# A helical minibinder against an Edwardsiella NUDIX protein

The target is a NUDIX domain-containing protein from Edwardsiella. Its site is a patch of β-strands and neighbouring loops, where hydrophobic side chains lie among charged ones and exposed backbone offers hydrogen bonds. None of these binders has been made or assayed, so every structure and binding effect is a prediction.

Target sequence: MPIHTPTAPAYTLRHAVRVILVDNQGAILLLSTRDASNPDFIPSWELPGGGVQGEESLTQTACREIWEETGIHLDPATLSTPLWRREVLYRYRGEYRRQLEQICLATITQSAPPIAPAGREPFEVEDHLAYRWWRVAELETTHATLYPKSLGKHIAALLSGQSVDEAIEIWP

The starting minibinder, 71 residues long: SRPKSKEEEEKDKLIQELIELIQATKDEKKYRKWMDRLFKALSEANDKGFDLSQFLAAVYRISRYGRFAKR

Here is the predicted structure of the unmutated complex.
């Protein structure tokens, strides 16, 4: 899952991409995980995406992460240039991490297709992956925790192709 | 730019004090406790739109190069 990035060293700047994946009805995919090992964990609904591997381009990272997390073969021609470049400070396994994150739009031709991570077996129970296709109005009014935190504030502007200038997000 | 609110000034003082405590401590439990409090304060301040630019260099340094930061 995007927040749980197991391999980056604490002092290495991680580069990541997130995708606002929009179906043919204008709904946006968010994923949620639980961390059963942390009793204070509050689940959040997160844009799909993840870290750049090796010499991948942004587009290659986006398509690979979307396929791994959703089973969707994203058409790279639908991927926008980044609309939101930001820095995220967070904690992973007791260590504070810094990542640079770029957020793009992409579209699909289906209506809210079912999501199945590639190669996933259904027997793991500690961290359950859920997903939801959110209507824009729901994102704008939800009290749920979102990643990005301000996604609801900016989603309409992002869907119109406008860039967002919120440069930093910090998780306790 | 406008004067800072009392709330923003209080957050600034707390953040600065936590940074200084973290930089000075040799105790790993205190380091981890202060880092938790620091990131809670930074997150709250950032969510309210407070200007954190004065703190970012120190925050990056203590997160990356702190005595107890994992290599």
């Amino acid at each position: 899952m995007p927040i749980h990035t197991p391999t980056a060293p604490a002092y290495t700047l991680r580069h990541a991409v997130r995708v606002i994946l929009v179906d043919n009805q204008g709904a946006i995919l968010l994923l949620s995980t639980r961390d059963a090992s942390n009793p204070d964990f509050i689940p959040s609904w997160e844009l799909p995406g993840g870290g750049v591997q090796g010499e991948e381009s942004l587009t290659q990272t986006a398509c690979r992460e979307i396929w791994e997390e959703t089973g969707i073969h994203l058409d790279p021609a639908t991927l926008s240039t980044p609309l939101w470049r930001r820095e995220v400070l967070y904690r992973y396994r007791g260590e504070y991490r810094r990542q640079l994150e770029q957020i793009c739009l992409a579209t699909i031709t289906q209506s809210a297709p079912p999501i199945a991570p590639a190669g996933r077996e259904p027997f793991e129970v500690e961290d359950h992956l859920a997903y939801r296709w959110w209507r824009v109005a729901e994102l704008e009014t939800t009290h749920a925790t979102l990643y990005p935190k301000s996604l609801g504030k900016h989603i309409a502007a992002l869907l119109s192709g406008q860039s967002v200038d919120e440069a930093i997000e910090i998780w306790p | 730019s406008r004067p800072k609110s009392k709330e923003e000034e209080e957050k600034d003082k707390l953040i600065q004090e936590l940074i200084e405590l973290i930089q000075a401590t040799k105790d790993e439990k205190k380091y981890r406790k202060w880092m938790d409090r620091l990131f809670k304060a930074l997150s709250e301040a950032n969510d309210k739109g407070f200007d954190l630019s004065q703190f970012l260099a120190a925050v990056y340094r203590i997160s990356r190069y702190g005595r107890f930061a994992k290599r």

The binder's second helix runs across target Y96, L89 and I170, while its third helix and tail reach target E87, R98, Y11 and E95. Each trial alters the best design so far, called the template, and is compared with it.

## Helices 2 and 3 against the strands

Trial 1 is F39M+K40L+L52S. Binder F39 lies against target L89, Y96, I170 and P172, whereas binder K40 and L52 only graze target P172 and I170, respectively. The variant is predicted to bind far worse. M39 keeps target L89 and Y96 but loses I170 and P172, and the binder shifts. Loss of the broad aromatic ring is the likeliest cause, though the substitutions are not separated.

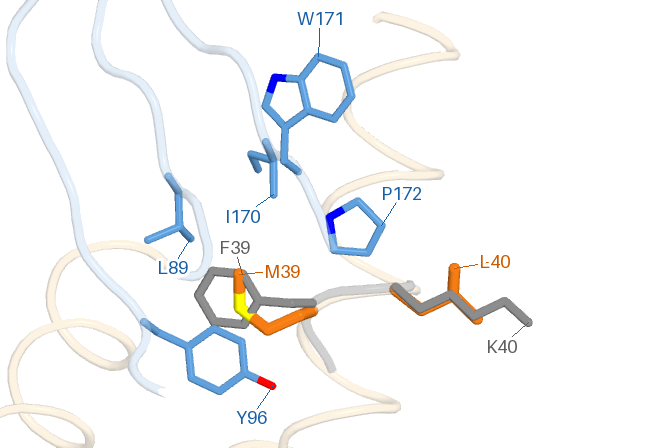
F39M+K40L beside target L89, Y96, I170 and P172, with old side chains in gray, new ones in orange and target residues in blue. In every panel, a dashed line is a polar contact in that particular model; the description keeps to bonds found in a majority of the models.

Trial 2 makes E9I+R64A. Binder E9, in helix 1, has no lasting contact with the target, and R64, in helix 3, rests against target Y11. The pair is expected to enhance affinity and becomes the template. In a shifted pose, A64 touches target A10 and makes a backbone-to-backbone hydrogen bond with it, while binder R32 and K70 let go of target E95. A small side chain may let the backbones approach, but E9I could also contribute.

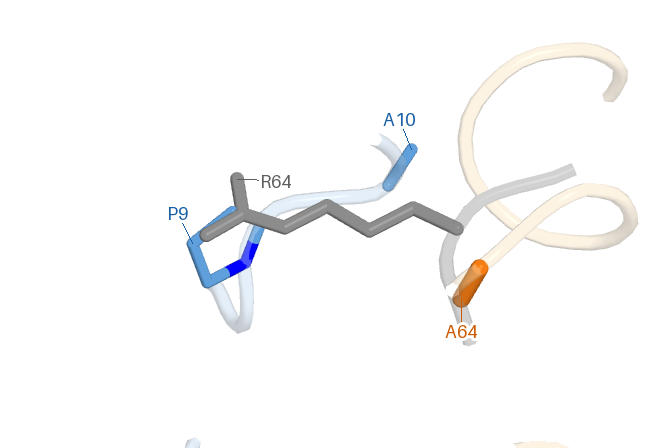
R64A near target P9 and A10, with the old binder laid onto the new pose.

Trial 3, Y65A, removes a helix 3 ring that just brushes target A10. It is predicted to be tolerated, with no real change, and the template stays. A65 forms a backbone hydrogen bond with target A10, so the tyrosine appears dispensable there.

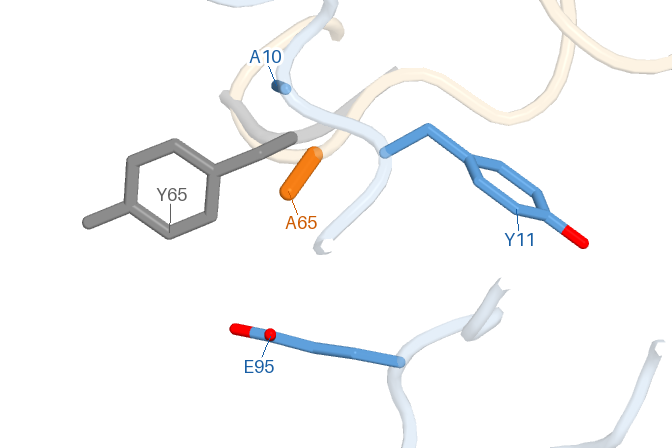
Y65A with target A10, Y11 and E95.

Trial 4 combines P3E+N46Q+Y65E. Binder P3 has no steady partner and Y65 only a glancing one, but N46, in helix 2, hydrogen-bonds to the backbone of target I168 and touches both I168 and I170. This is a far poorer predicted binder. It cannot be placed reliably on the target, so its contacts are unknown. The longer glutamine might miss the backbone bond, but that is conjecture.

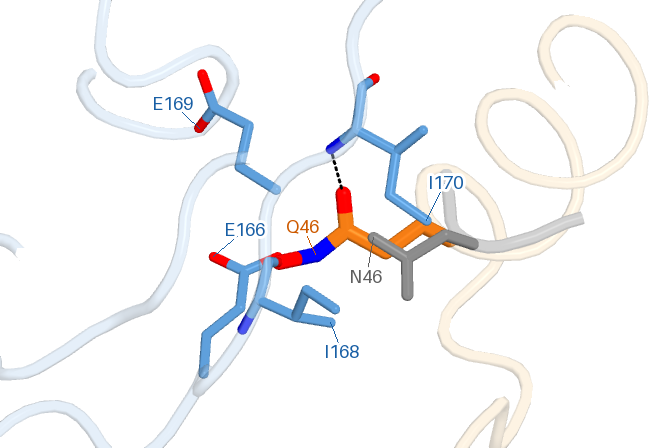
N46Q beside target E166, I168, E169 and I170.

In trial 5, D47N+L56A+K70L, binder D47 starts in a salt bridge with target K149, binder L56 leans on target I168, and the tail's K70 has no stable contact. The substitutions are expected to reduce affinity sharply. Again no dependable binding arrangement emerges. Removing a charge pair and a hydrophobic contact together may be too much, although their shares are unknown.

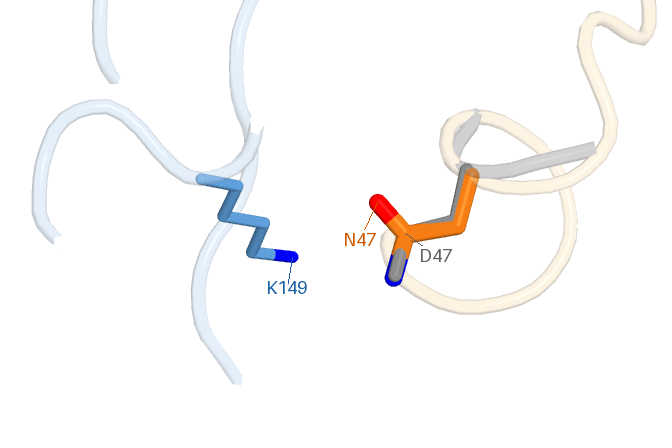
D47N and target K149, with the variant laid onto the template's pose.

Trial 6 is S63L, at a helix 3 serine that touches target Y11. It is predicted to be advantageous and is carried forward. Leucine keeps that contact and also reaches target Y96, while binder R32 regains its salt bridge with target E95. The larger nonpolar side chain probably fills space that serine leaves open between the tyrosines.

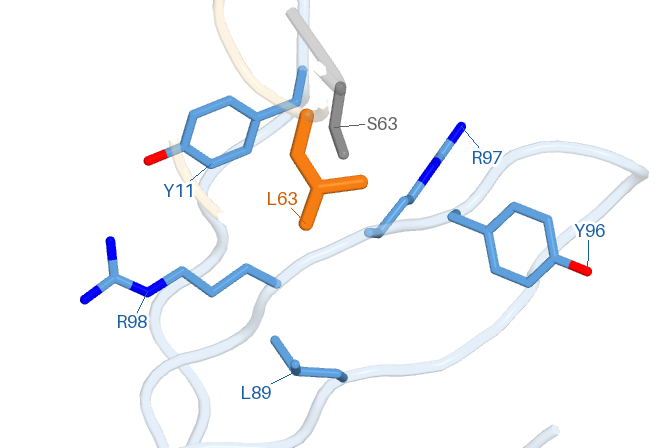
S63L among target Y11, L89, Y96 and R98.

## The patch around target I170 and the binder's C-terminal end

Trial 7, L42N, changes a helix 2 leucine that sits against target I170. The result is expected to be a much weaker binder. N42 still touches target I170 and hydrogen-bonds to target K149 and the backbone of I170 and P172, but the binder adopts a different pose. These bonds apparently cannot replace leucine's hydrophobic fit, perhaps because polar groups must shed water to form them.

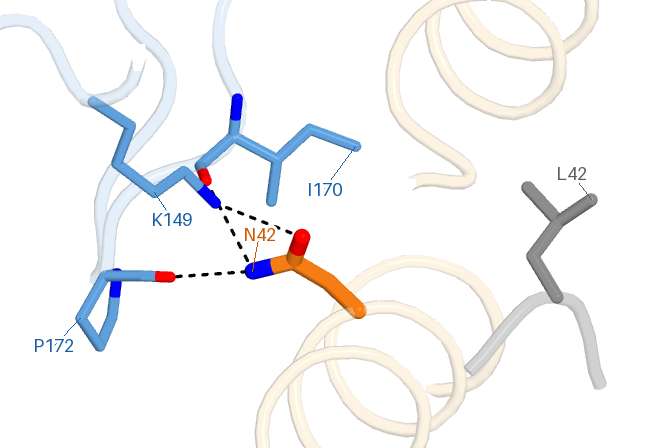
L42N with target K149, I170 and P172, the old binder laid onto the new pose.

Trial 8 alters the binder's last residue with R71N. The arginine hydrogen-bonds to the backbone of target A8, P9 and A10 and lies against A10. Predicted affinity is about the same, so the template is kept. N71 bonds to the backbone of target A10 and touches A10 and Y11, while binder L63 loses target Y11. The tail seems able to exchange one hold on this loop for another.

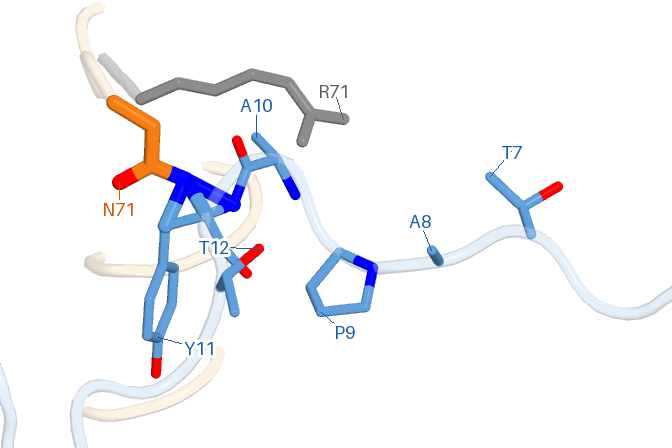
R71N along the target segment from T7 to T12.

Trial 9 is Y60D+K70S. Binder Y60, in helix 3, hydrogen-bonds to target E87 and rests on target R98, and binder K70 touches target E95. The pair is predicted to be severely damaging. D60 forms a salt bridge with target R98 but brings its negative charge close to target E87. S70 hydrogen-bonds to target E95, which loses its bridge to binder R32. Repulsion between the acids is a plausible cause, though K70S may share the blame.

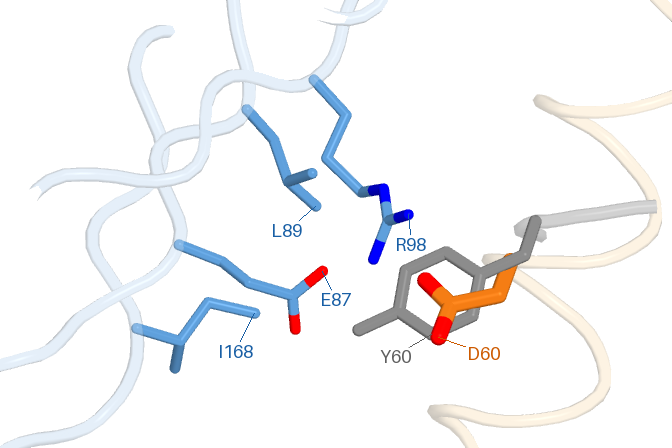
Y60D beside target E87, L89, R98 and I168.

Trial 10 introduces aromatic rings with L42Y+A69W. The leucine contacts target I170, and the alanine, in the tail, skims target A10. Predicted binding is far worse. Y42 still meets target I170 and W69 lies against target E95, but binder R32 loses its salt bridge and binder L56 leaves target I168. Either bulky ring could be displacing neighbouring contacts.

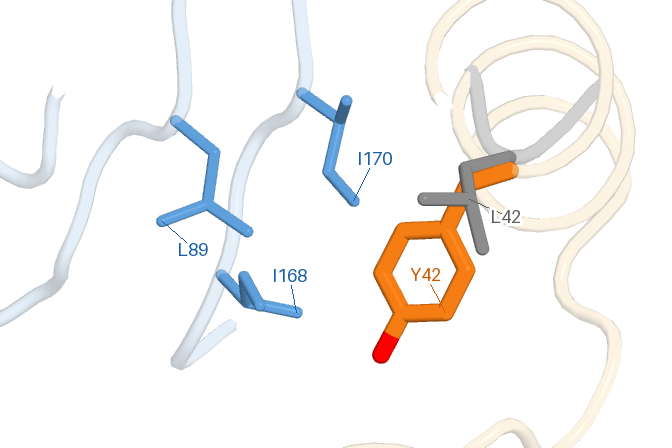
L42Y with target L89, I168 and I170.

Trial 11 makes L42I+R61K+L63R. Binder L42 covers target I170, binder R61 has no persistent contact, and binder L63 spans target Y11 and Y96. A large reduction in affinity is expected. The variant's placement is too uncertain to read contacts from. A charge between the tyrosines could be costly, as could a β-branched isoleucine in helix 2.

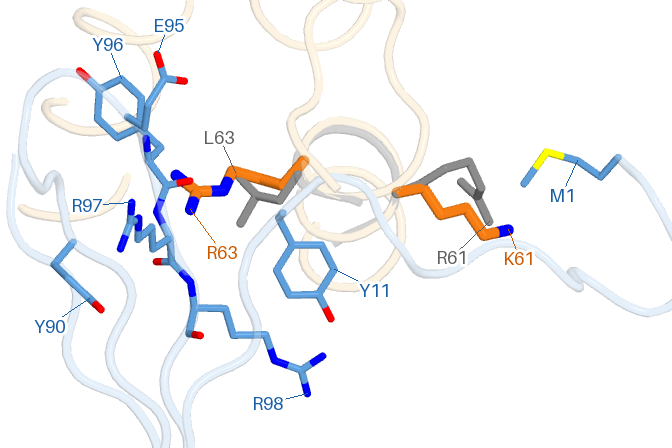
R61K+L63R near target Y11, E95, Y96 and R98, with the variant laid onto the template's pose.

## Polar contacts around target K149, E87 and E166

Trial 12 is S43M. This helix 2 serine fits against target I170 and hydrogen-bonds both to its backbone and to target K149. The variant is a much poorer predicted binder. Methionine touches target I170 and P172 but makes neither bond, and binder L42 comes away from target I170. New backbone bonds from the tail to target R97 do not compensate. The position probably needs a small polar side chain that lets the helix lie close.

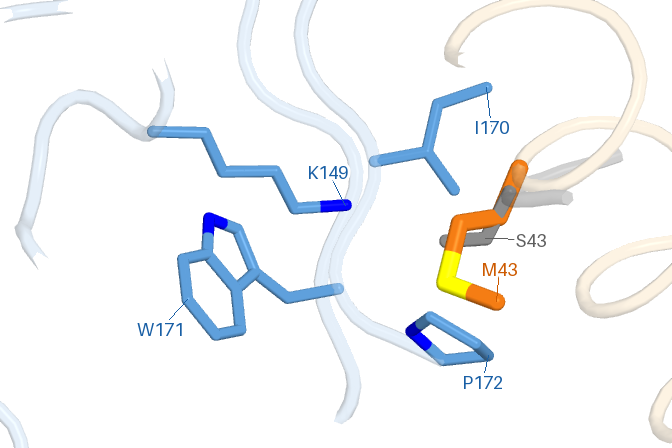
S43M beside target K149, I170, W171 and P172.

Trial 13 combines Y60W+Y65S+R71M. In the template, Y60 engages target E87 and R98, Y65 grazes target P9, and R71 bonds to the target backbone from A8 to A10. The combination is predicted to bind worse. W60 spreads over target E87, L89, R98 and I168 without the hydrogen bond, S65 has no steady partner, and M71 only brushes target P9. Lost polar contacts at position 60 or in the tail may outweigh the added packing.

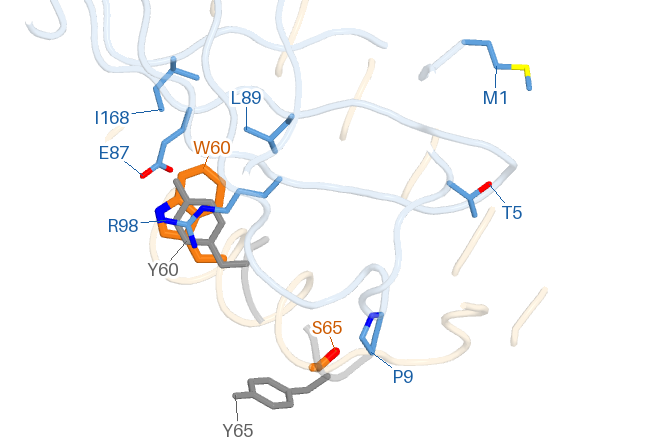
Y60W+Y65S with target P9, E87, L89, R98 and I168.

Trial 14, N46E, replaces the asparagine that bonds to the backbone of target I168 and touches I170. It is expected to reduce affinity greatly. E46 gains a salt bridge with target K149, contacts target E169 and I170, and bonds to the backbone of I170 instead, while binder L63 loses target Y11. These contacts do not readily explain so large a loss. One possibility is that an acid is unwelcome near target E166 and E169.

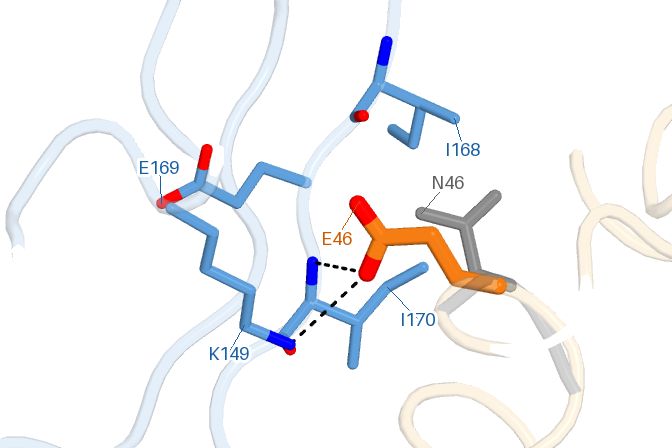
N46E among target K149, I168, E169 and I170.

Trial 15 is N46K+Y60R+Y65E. Beforehand, the asparagine meets target I168 and I170, binder Y60 meets target E87 and R98, and binder Y65 lightly contacts target P9. This is a better predicted binder and becomes the template. K46 forms a salt bridge with target E166 and lies along I168. R60 pairs with target E87 and rests against R98 despite their like charges, and E65 merely skims target Y11. Binder D36 and F39 gain packing with target Y96 and Y90, respectively, while binder R32 loses its salt bridge and L56 and L63 lose target I168 and Y11. Better charge matching may explain the gain, but this trial cannot assign it to one substitution.

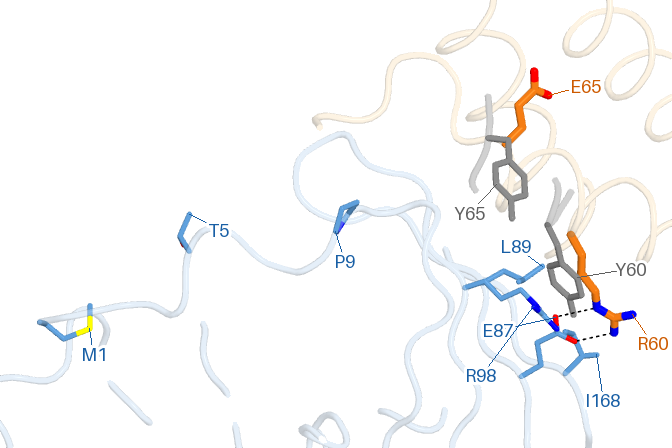
Y60R+Y65E near target P9, E87, L89 and R98.

Trial 16 makes E65I+K70R. The glutamate has a faint contact with target Y11, and the lysine bonds through its backbone to target E95. The pair is predicted to be tolerated without benefit, leaving the template in place. Both contacts persist, probably because neither depends much on the side chain.

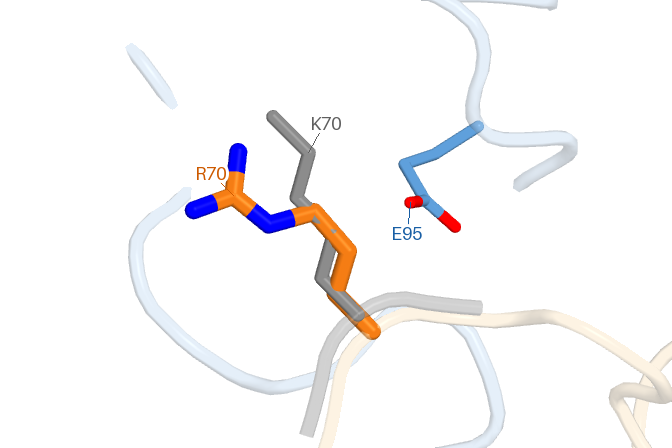
K70R beside target E95.

Trial 17, K46N, restores asparagine where lysine pairs with target E166 and touches I168. Expected affinity is essentially unchanged, and the template keeps K46. N46 again bonds to the backbone of target I168 and touches I170. Binder L56 returns to target I168, and binder F39 and S43 now lie against target P172, though S43 loses its bond to that backbone. Lysine and asparagine look like comparable solutions, which suggests that the gain in trial 15 comes mainly from Y60R+Y65E, with the arginine's salt bridge the likelier source.

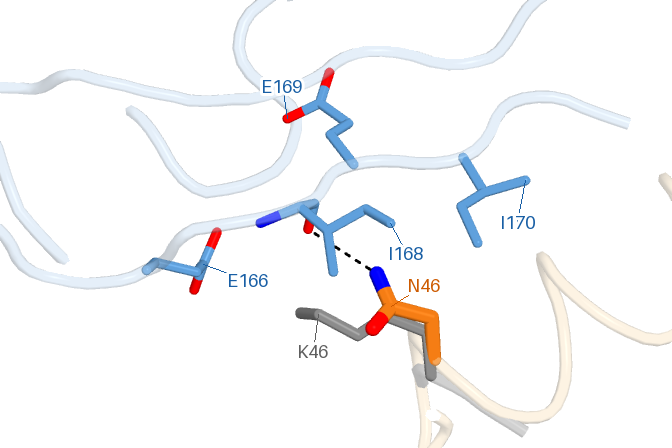
K46N with target E166, I168, E169 and I170.

## The whole interface

The best design is that of trial 15. It carries E9I+N46K+Y60R+S63L+R64A+Y65E, has a confidently modelled interface, and is predicted to bind far better than the start.

Final sequence: SRPKSKEEIEKDKLIQELIELIQATKDEKKYRKWMDRLFKALSEAKDKGFDLSQFLAAVRRILAEGRFAKR

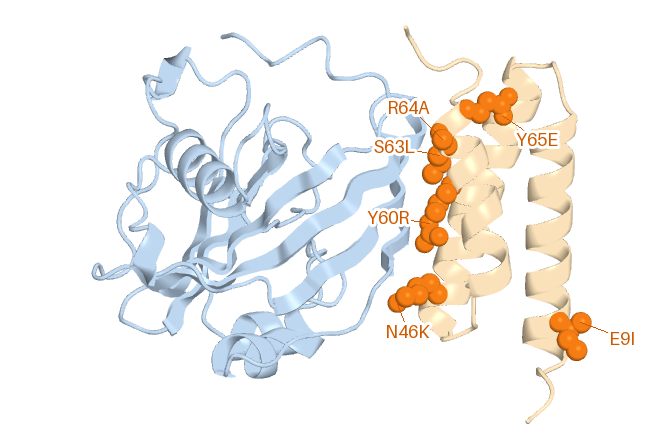
The final complex, with the target in pale blue, the binder in pale orange and side chains that differ from the start as orange spheres.

The predictions favor a binder whose helix 2 lies close along the target's strands. The clearest preferences are leucine at 42 against target I170 and serine at 43 for target K149 and the nearby backbone. Phenylalanine at 39, over target L89 and Y96, probably matters too. Position 46 accepts asparagine for the backbone of target I168 or lysine for target E166. Binder R32, M35 and D36 engage the region from target R91 to Y96 but are never varied.

On helix 3, the predictions favor leucine at 63 against target Y96. Arginine at 60, facing target E87, and a small residue at 64 also appear useful, though each is supported only in combination. Position 65 and the tail tolerate several changes.

They disfavor asparagine at 42, methionine at 43 and glutamate at 46, and, less directly, extra bulk at 42, an acid at 60 and a charge at 63. An added hydrogen bond or salt bridge is no guarantee of better predicted binding here, particularly when it replaces a hydrophobic side chain or puts an acid beside the target's own.